Mutating a minibinder against a TACK group transcriptional regulator

Target, a transcriptional regulator from the TACK group: MLTPYEVIVKSALPAIRGLLVRELYTKYGFKQIEIAESLHITQAAVSYYLTYSRGKYIDMLMKHDDILEMIYKLAEDVNNRRLELTELMIRINNIIVVMMKKKYLCDLHKILEPNIDVNNCNLCPEISSHLQT

Starting binder: GKEGRMKTAIALLMILYWLAEKIALDDDDSEETRALTRLAAGFEEMAYELIAEEEEEEEEEEE

Backbone model:
């Protein structure tokens, strides 16, 4: 069984990145090298996200309007002012924390481990209870 | 101190961010990728623990 942090690393993080890459490329017209510089990732990763889309993980994110709004706002801010890596990571971390608190990771976990009983899994809510706001 | 914990948490998230790129690019689920996944998960856990400690201290000071 994967831990919530392993689920995040394998699914939520690449899905958020993939959607950011897609928004910068299609909506804001960034060249791939500009996306790589803005998101502090390699151009190879940008090409990968544009080619292989992470569609099923992105589809799960797109079910949650609050998460999408945070991601779209982040893409808009990258377009307007170029974020330092630290601010980018804090913004992405905040999105992930919201996903943990609202149990949005369960759908992603099910994709990674189809046989898991998500109805009896309380790890994400229990972990996020330490992150008070 | 408080500032030191937040700087450490941010550094761990930066390392996680870069490790997650390497993990995402490896679809084979190799032994190396499994090890990197566990390492990245550990950095994330430590970052969240430091953030949680900071939030508890702020809450105590305000009360």
């Amino acid at each position: 069984m994967l831990t919530p942090y392993e689920v995040i690393v394998k699914s939520a993080l690449p899905a958020i990145r993939g959607l950011l890459v897609r928004e910068l490329y299609t909506k804001y017209g960034f060249k791939q090298i500009e996306i790589a510089e803005s998101l502090h990732i390699t151009q190879a990763a940008v090409s990968y996200y544009l080619t292989y889309s992470r569609g099923k993980y992105i589809d799960m994110l797109m079910k949650h309007d609050d998460i999408l709004e945070m991601i779209y706002k982040l893409a808009e801010d990258v377009n307007n002012r170029r974020l330092e890596l630290t601010e980018l990571m804090i913004r992405i971390n905040n999105i992930i924390v919201v996903m943990m608190k609202k149990k949005y990771l369960c759908d992603l976990h099910k994709i990674l481990e189809p046989n898991i009983d998500v109805n009896n899994c309380n790890l994400c809510p229990e972990i996020s209870s330490h992150l008070q706001t | 101190g408080k500032e030191g914990r937040m700087k450490t948490a941010i550094a761990l998230l930066m390392i996680l961010y870069w490790l997650a790129e390497k993990i995402a690019l490896d679809d084979d689920d190799s032994e190396e990728t499994r090890a990197l996944t566990r390492l990245a998960a550990g950095f994330e856990e430590m970052a969240y623990e430091l953030i949680a400690e900071e939030e508890e201290e702020e809450e105590e000071e305000e009360e």

All structures and binding outcomes here are computed predictions, with no affinity measurements behind them.

1. What does A24->M + Y48->Q do to the starting binder? The modelled interaction gets stronger, and this mutant becomes the template, the design that receives further mutations. On helix 1, M24 trades alanine's backbone hydrogen bond to target R54 for packing against target A45, Y48 and Y49. On helix 2, Q48 keeps only target V97 from the tyrosine's broad set of partners. Methionine's longer nonpolar reach may outweigh that loss, but neither mutation is tested alone.

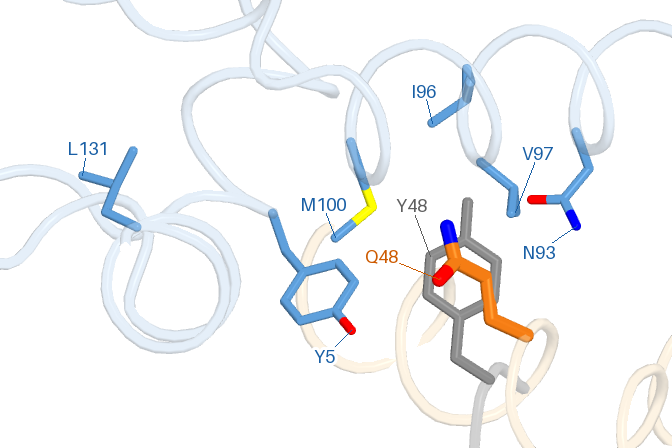
Binder Y48->Q near target Y5, N93 and V97, with the old side chain gray, the new one orange and target residues blue. In every panel, a dashed line is a polar contact in that particular model; the description keeps to bonds found in a majority of the models.

2. How does E21->D + E45->R + I51->V fare? It scores below the template. The shorter D21 forms a salt bridge with target R17 but gives up glutamate's hydrogen bonds to the side chain and backbone of target T42, a plausible cost. R45 still rests on target Y5, and V51 makes no lasting contact.

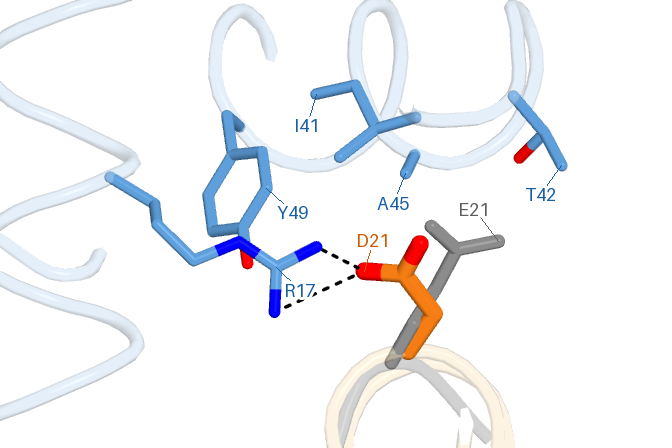
Binder E21->D beside target R17, I41 and T42.

3. What happens with Y17->F alone? Computed binding goes down sharply. The helix 1 tyrosine lies among target R17, I41, L85, M89 and I92 and hydrogen-bonds to the backbone of target L39. Phenylalanine lacks only the hydroxyl, suggesting that this group helps seat this particular template, though the mutant cannot be placed reliably enough to check.

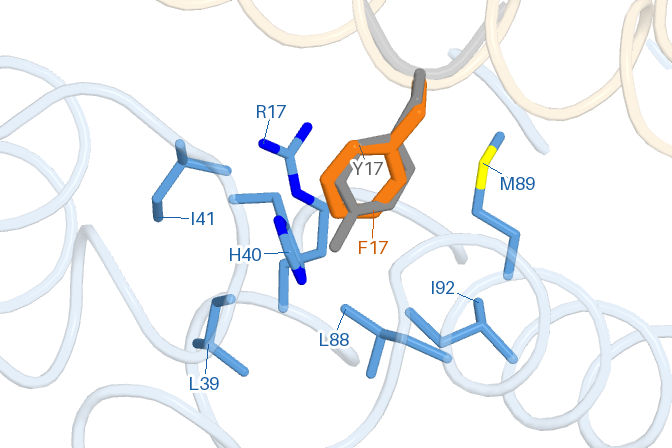
Binder Y17->F with target R17, L39, I41 and M89.

4. Where does A41->W + E45->I land? Far below the template, with no dependable binding mode. In the template, both helix 2 residues touch target Y5, and A41 also meets target E6. Tryptophan may be too bulky for alanine's place, although its effect cannot be separated from the isoleucine's.

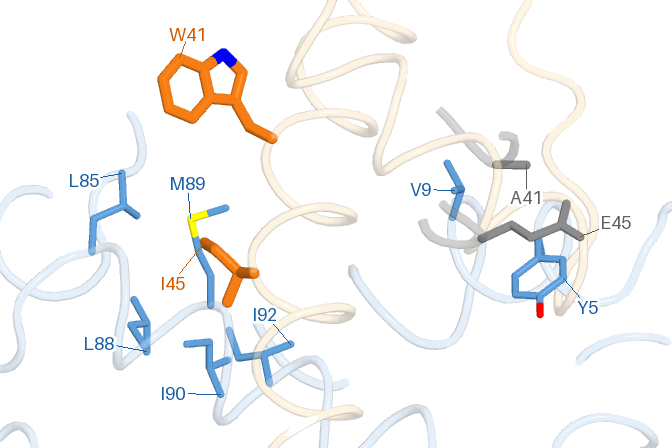
Binder A41->W + E45->I laid onto the template's pose, with target Y5, V9 and M89.

5. And L13->K + R38->N + E45->Y? This is a much poorer predicted binder, and its placement is uncertain. In the template, binder L13 leans on target M89, R38 grazes target E6, and E45 contacts target Y5. Putting a charged lysine against nonpolar methionine is one possible cause.

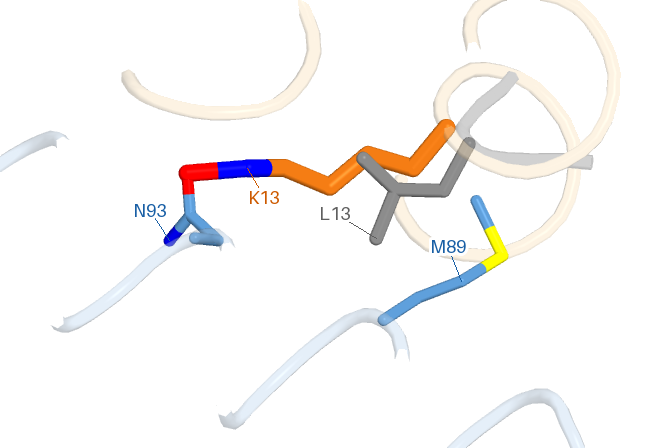
Binder L13->K near target M89 and N93.

6. What comes of L13->I + E21->I? The modelled interaction gets weaker, and the binder sits differently. Binder residue 13 loses its hold on target M89, while I21 lies against target M89 and N93 instead of T42 and A45. As with aspartate, the hydrogen bonds to target T42 vanish, suggesting that both glutamate's length and its polar tip matter.

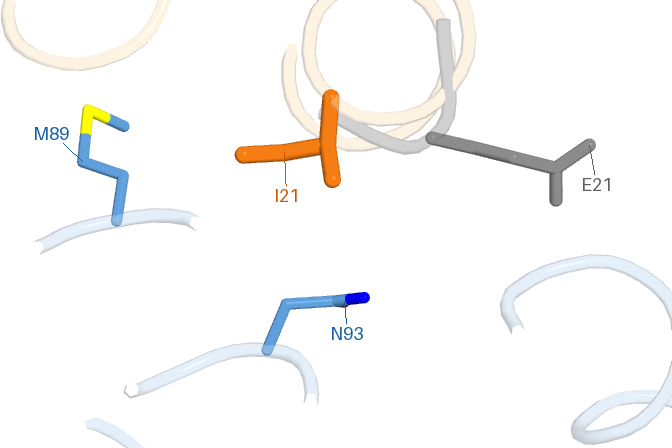
Binder E21->I with target M89 and N93, the old binder laid onto the new pose.

7. How does the calculation treat M14->F + A20->F + Q48->T? The mutant is strongly disfavored and has no trustworthy docked structure. The original residues touch target L85 and M89, target L13, and target V97, respectively. A ring replacing the small A20 could crowd helix 1 off the surface, but any of the mutations might contribute.

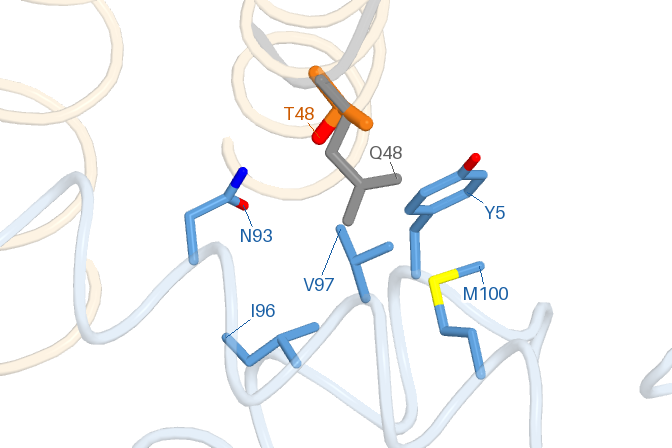
Binder Q48->T laid onto the template's pose, near target Y5, N93 and V97.

8. What about M14->Y + I15->T? Computed binding goes up, and both mutations join the template. Y14 covers target L85 and M89 as methionine did, while position 15 has no steady contact before or after. On helix 2, hydrogen bonds appear from Q48 to target Y5 and from E49 to target H130. The gain may reflect the broad aromatic face or these distant adjustments.

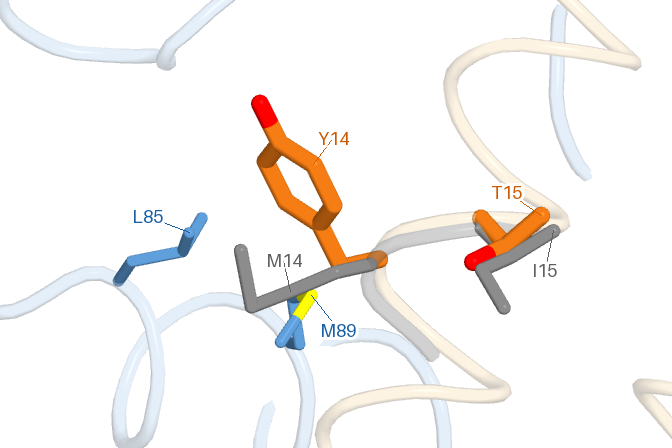
Binder M14->Y + I15->T with target L85 and M89.

9. How does L16->F + E45->Q + E55->K compare? It is a better predicted binder and becomes the template. Where leucine only brushed target V9 and L13, F16 reaches from helix 1 to pack against both and against target I8. Q45 stays on target Y5, K55 adds a hydrogen bond to the backbone of target Q132, and Q48 gains one to target N93. Fuller nonpolar packing and the new bonds may each help.

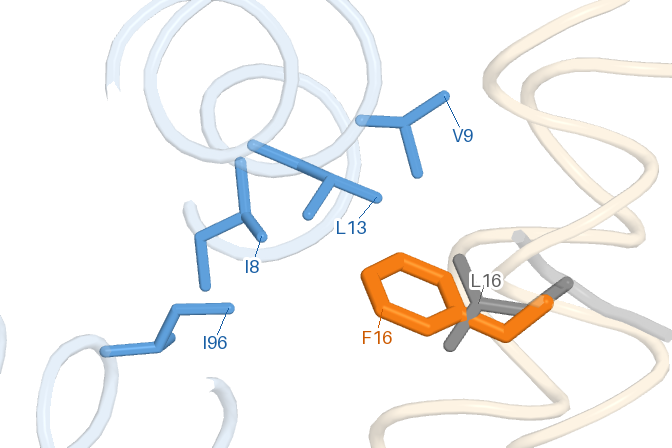
Binder L16->F beside target I8, V9 and L13.

10. What does E44->I do on its own? The mutant scores above the template and replaces it. This helix 2 position keeps its contact with target Y5 and adds target I96, while binder Y17 picks up target H40 and I41. A branched hydrocarbon probably suits the nonpolar surroundings of position 44 better than a carboxylate does.

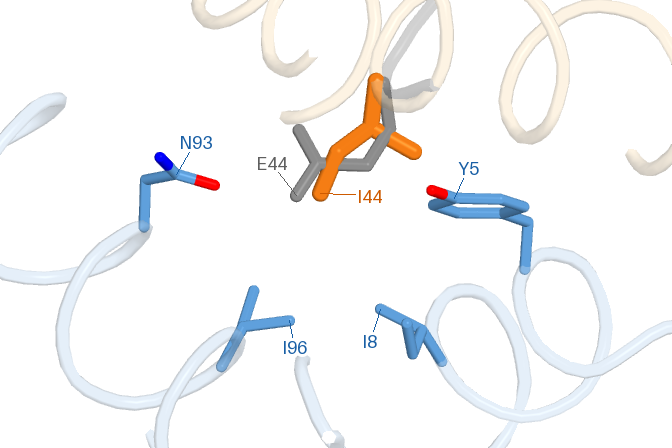
Binder E44->I near target Y5, I8 and I96.

11. What follows from Y17->F + W18->K? Computed binding is about unchanged, and the template stays. F17 packs against target L13, R17, M89 and I92 without the bond to target L39, and neither residue at position 18 engages the target steadily. The contacts do not explain the contrast with mutant 3, which may come from K18 or from the mutations adopted since.

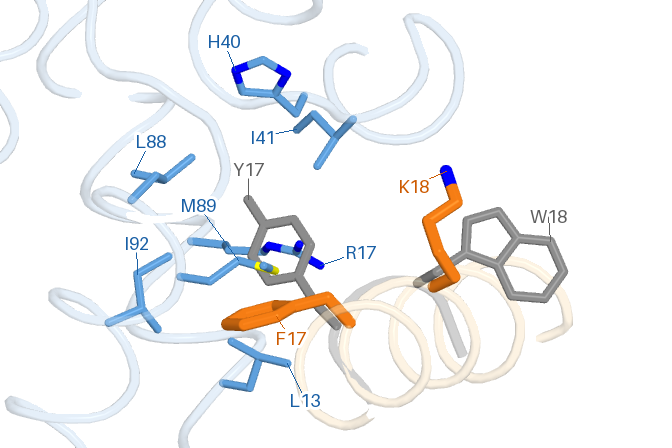
Binder Y17->F + W18->K with target L13, R17, M89 and I92.

12. How does Y14->Q + Y17->S + M24->P turn out? It is disfavored by the calculation. Q14 and S17 form hydrogen bonds to target T86 and R17, respectively, but much of the tyrosines' packing disappears. P24 loses methionine's contacts with target A45, Y48 and Y49, and proline may also distort helix 1.

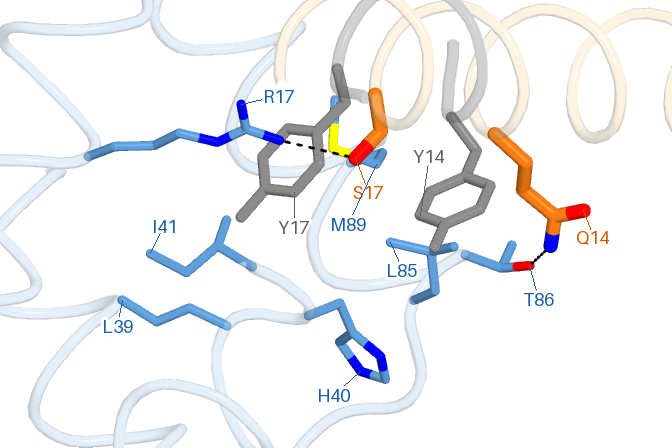
Binder Y17->S + Y14->Q near target R17, L85, T86 and M89.

13. What is the effect of I10->V? It scores about level with the template and is not carried forward. Valine, one carbon smaller, reaches the same target residues, T86 and I90, so either branched side chain seems adequate at this helix 1 position.

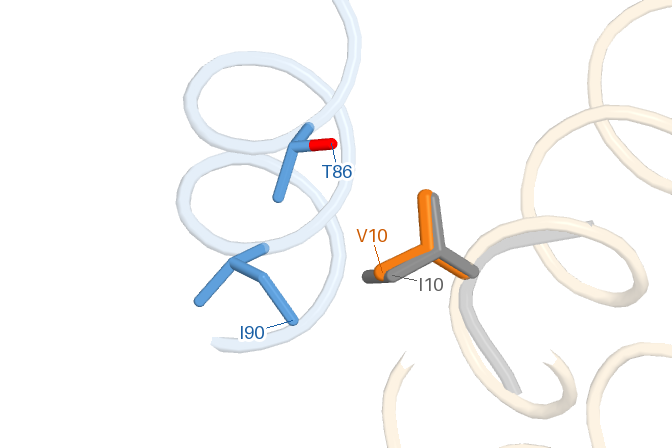
Binder I10->V beside target T86 and I90.

14. And L13->M + F16->H? The result is a poorer predicted binder. M13 keeps target M89 and N93 and adds I90. H16 retains target L13 but loses target I8, V9 and I96, and binder I44 also parts from I96. The more polar histidine may be a poor match for this hydrophobic patch.

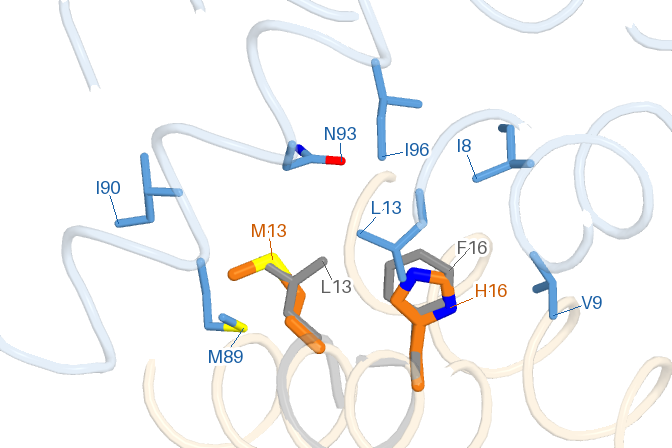
Binder F16->H + L13->M with target I8, V9, L13, M89 and I96.

15. Where does I10->V + F16->A stand? The modelled interaction is about as strong as before, so the template is kept. A16 has no steady contact, but V10 adds target M89, and binder Y17 moves its hydrogen bonding from the backbone of target L39 to that of M89 and N93. This rearrangement may compensate, and it suggests that losing the F16 contacts is not by itself the explanation for mutant 14.

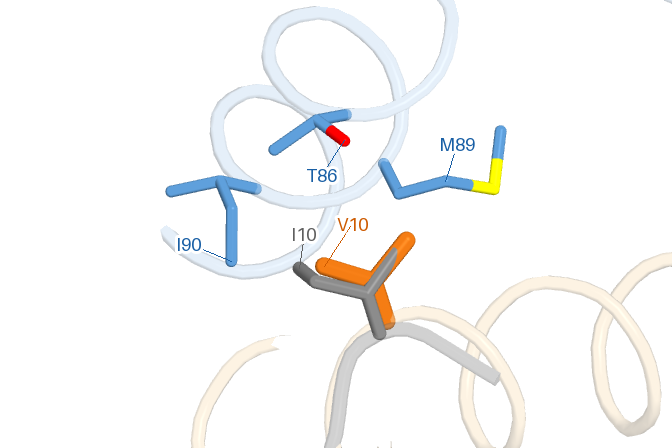
Binder I10->V with target T86, M89 and I90.

16. What does Q48->E bring? Computed binding goes down steeply. E48 still hydrogen-bonds to target Y5 and touches target N93, V97 and L131, but the bond to N93 is gone, and helix 1 loses contacts with target I8, I90 and N93. Since the two side chains are similar in shape, the likely cost is a charge in a partly nonpolar site, along with the loss of glutamine's hydrogen-bond donor.

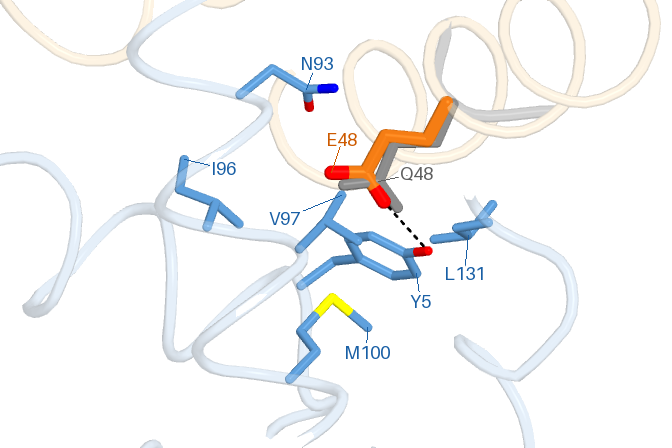
Binder Q48->E among target Y5, N93, V97 and L131.

17. How does I10->V + Y17->Q do? It scores below the template. Q17 hydrogen-bonds to target R17 but lacks tyrosine's contacts with target L39, H40, I41 and I92, and V10 touches only target T86. Because I10->V alone makes little difference, the missing aromatic side chain is the likelier cause.

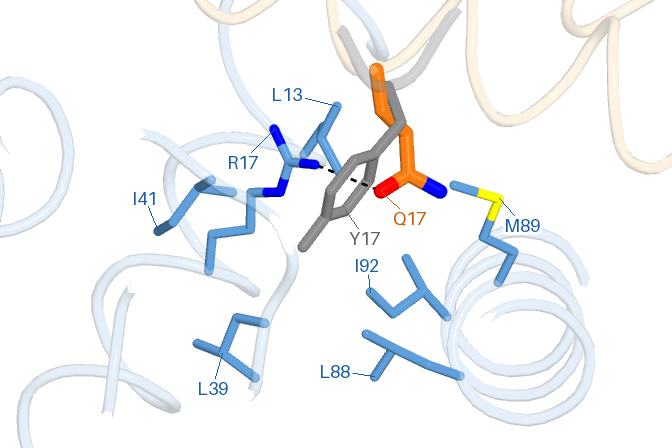
Binder Y17->Q near target L13, R17, L39 and M89.

The best design overall is mutant 10, a far better predicted binder than the start, with a confidently modelled interface. It carries M14->Y + I15->T + L16->F + A24->M + E44->I + E45->Q + Y48->Q + E55->K.

Final binder: GKEGRMKTAIALLYTFYWLAEKIMLDDDDSEETRALTRLAAGFIQMAQELIAEEKEEEEEEEE

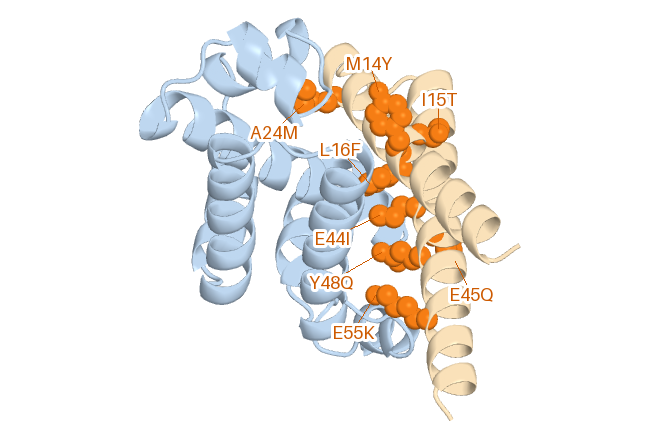
The final complex, with the target pale blue, the binder pale orange and side chains that differ from the start as orange spheres.

On helix 1, the predictions favor a largely hydrophobic face: binder I10 or V10, L13 and Y14 along the target helix around M89, F16 against target I8, V9 and L13, and M24 against target A45, Y48 and Y49. Alanine at 16 is tolerated alongside V10. Position 17 does best with an aromatic ring, tyrosine being the more dependable choice, and position 21 with a glutamate that reaches target T42.

On helix 2, they favor nonpolar I44 against target Y5 and I96, and neutral Q48 bonding to target Y5 and N93. The clearest thing to avoid is a negative charge at 48, followed by one at 44. Bulky rings at 20 or 41, lysine at 13, histidine at 16 and proline at 24 also appear disfavored, though each is seen only together with other mutations.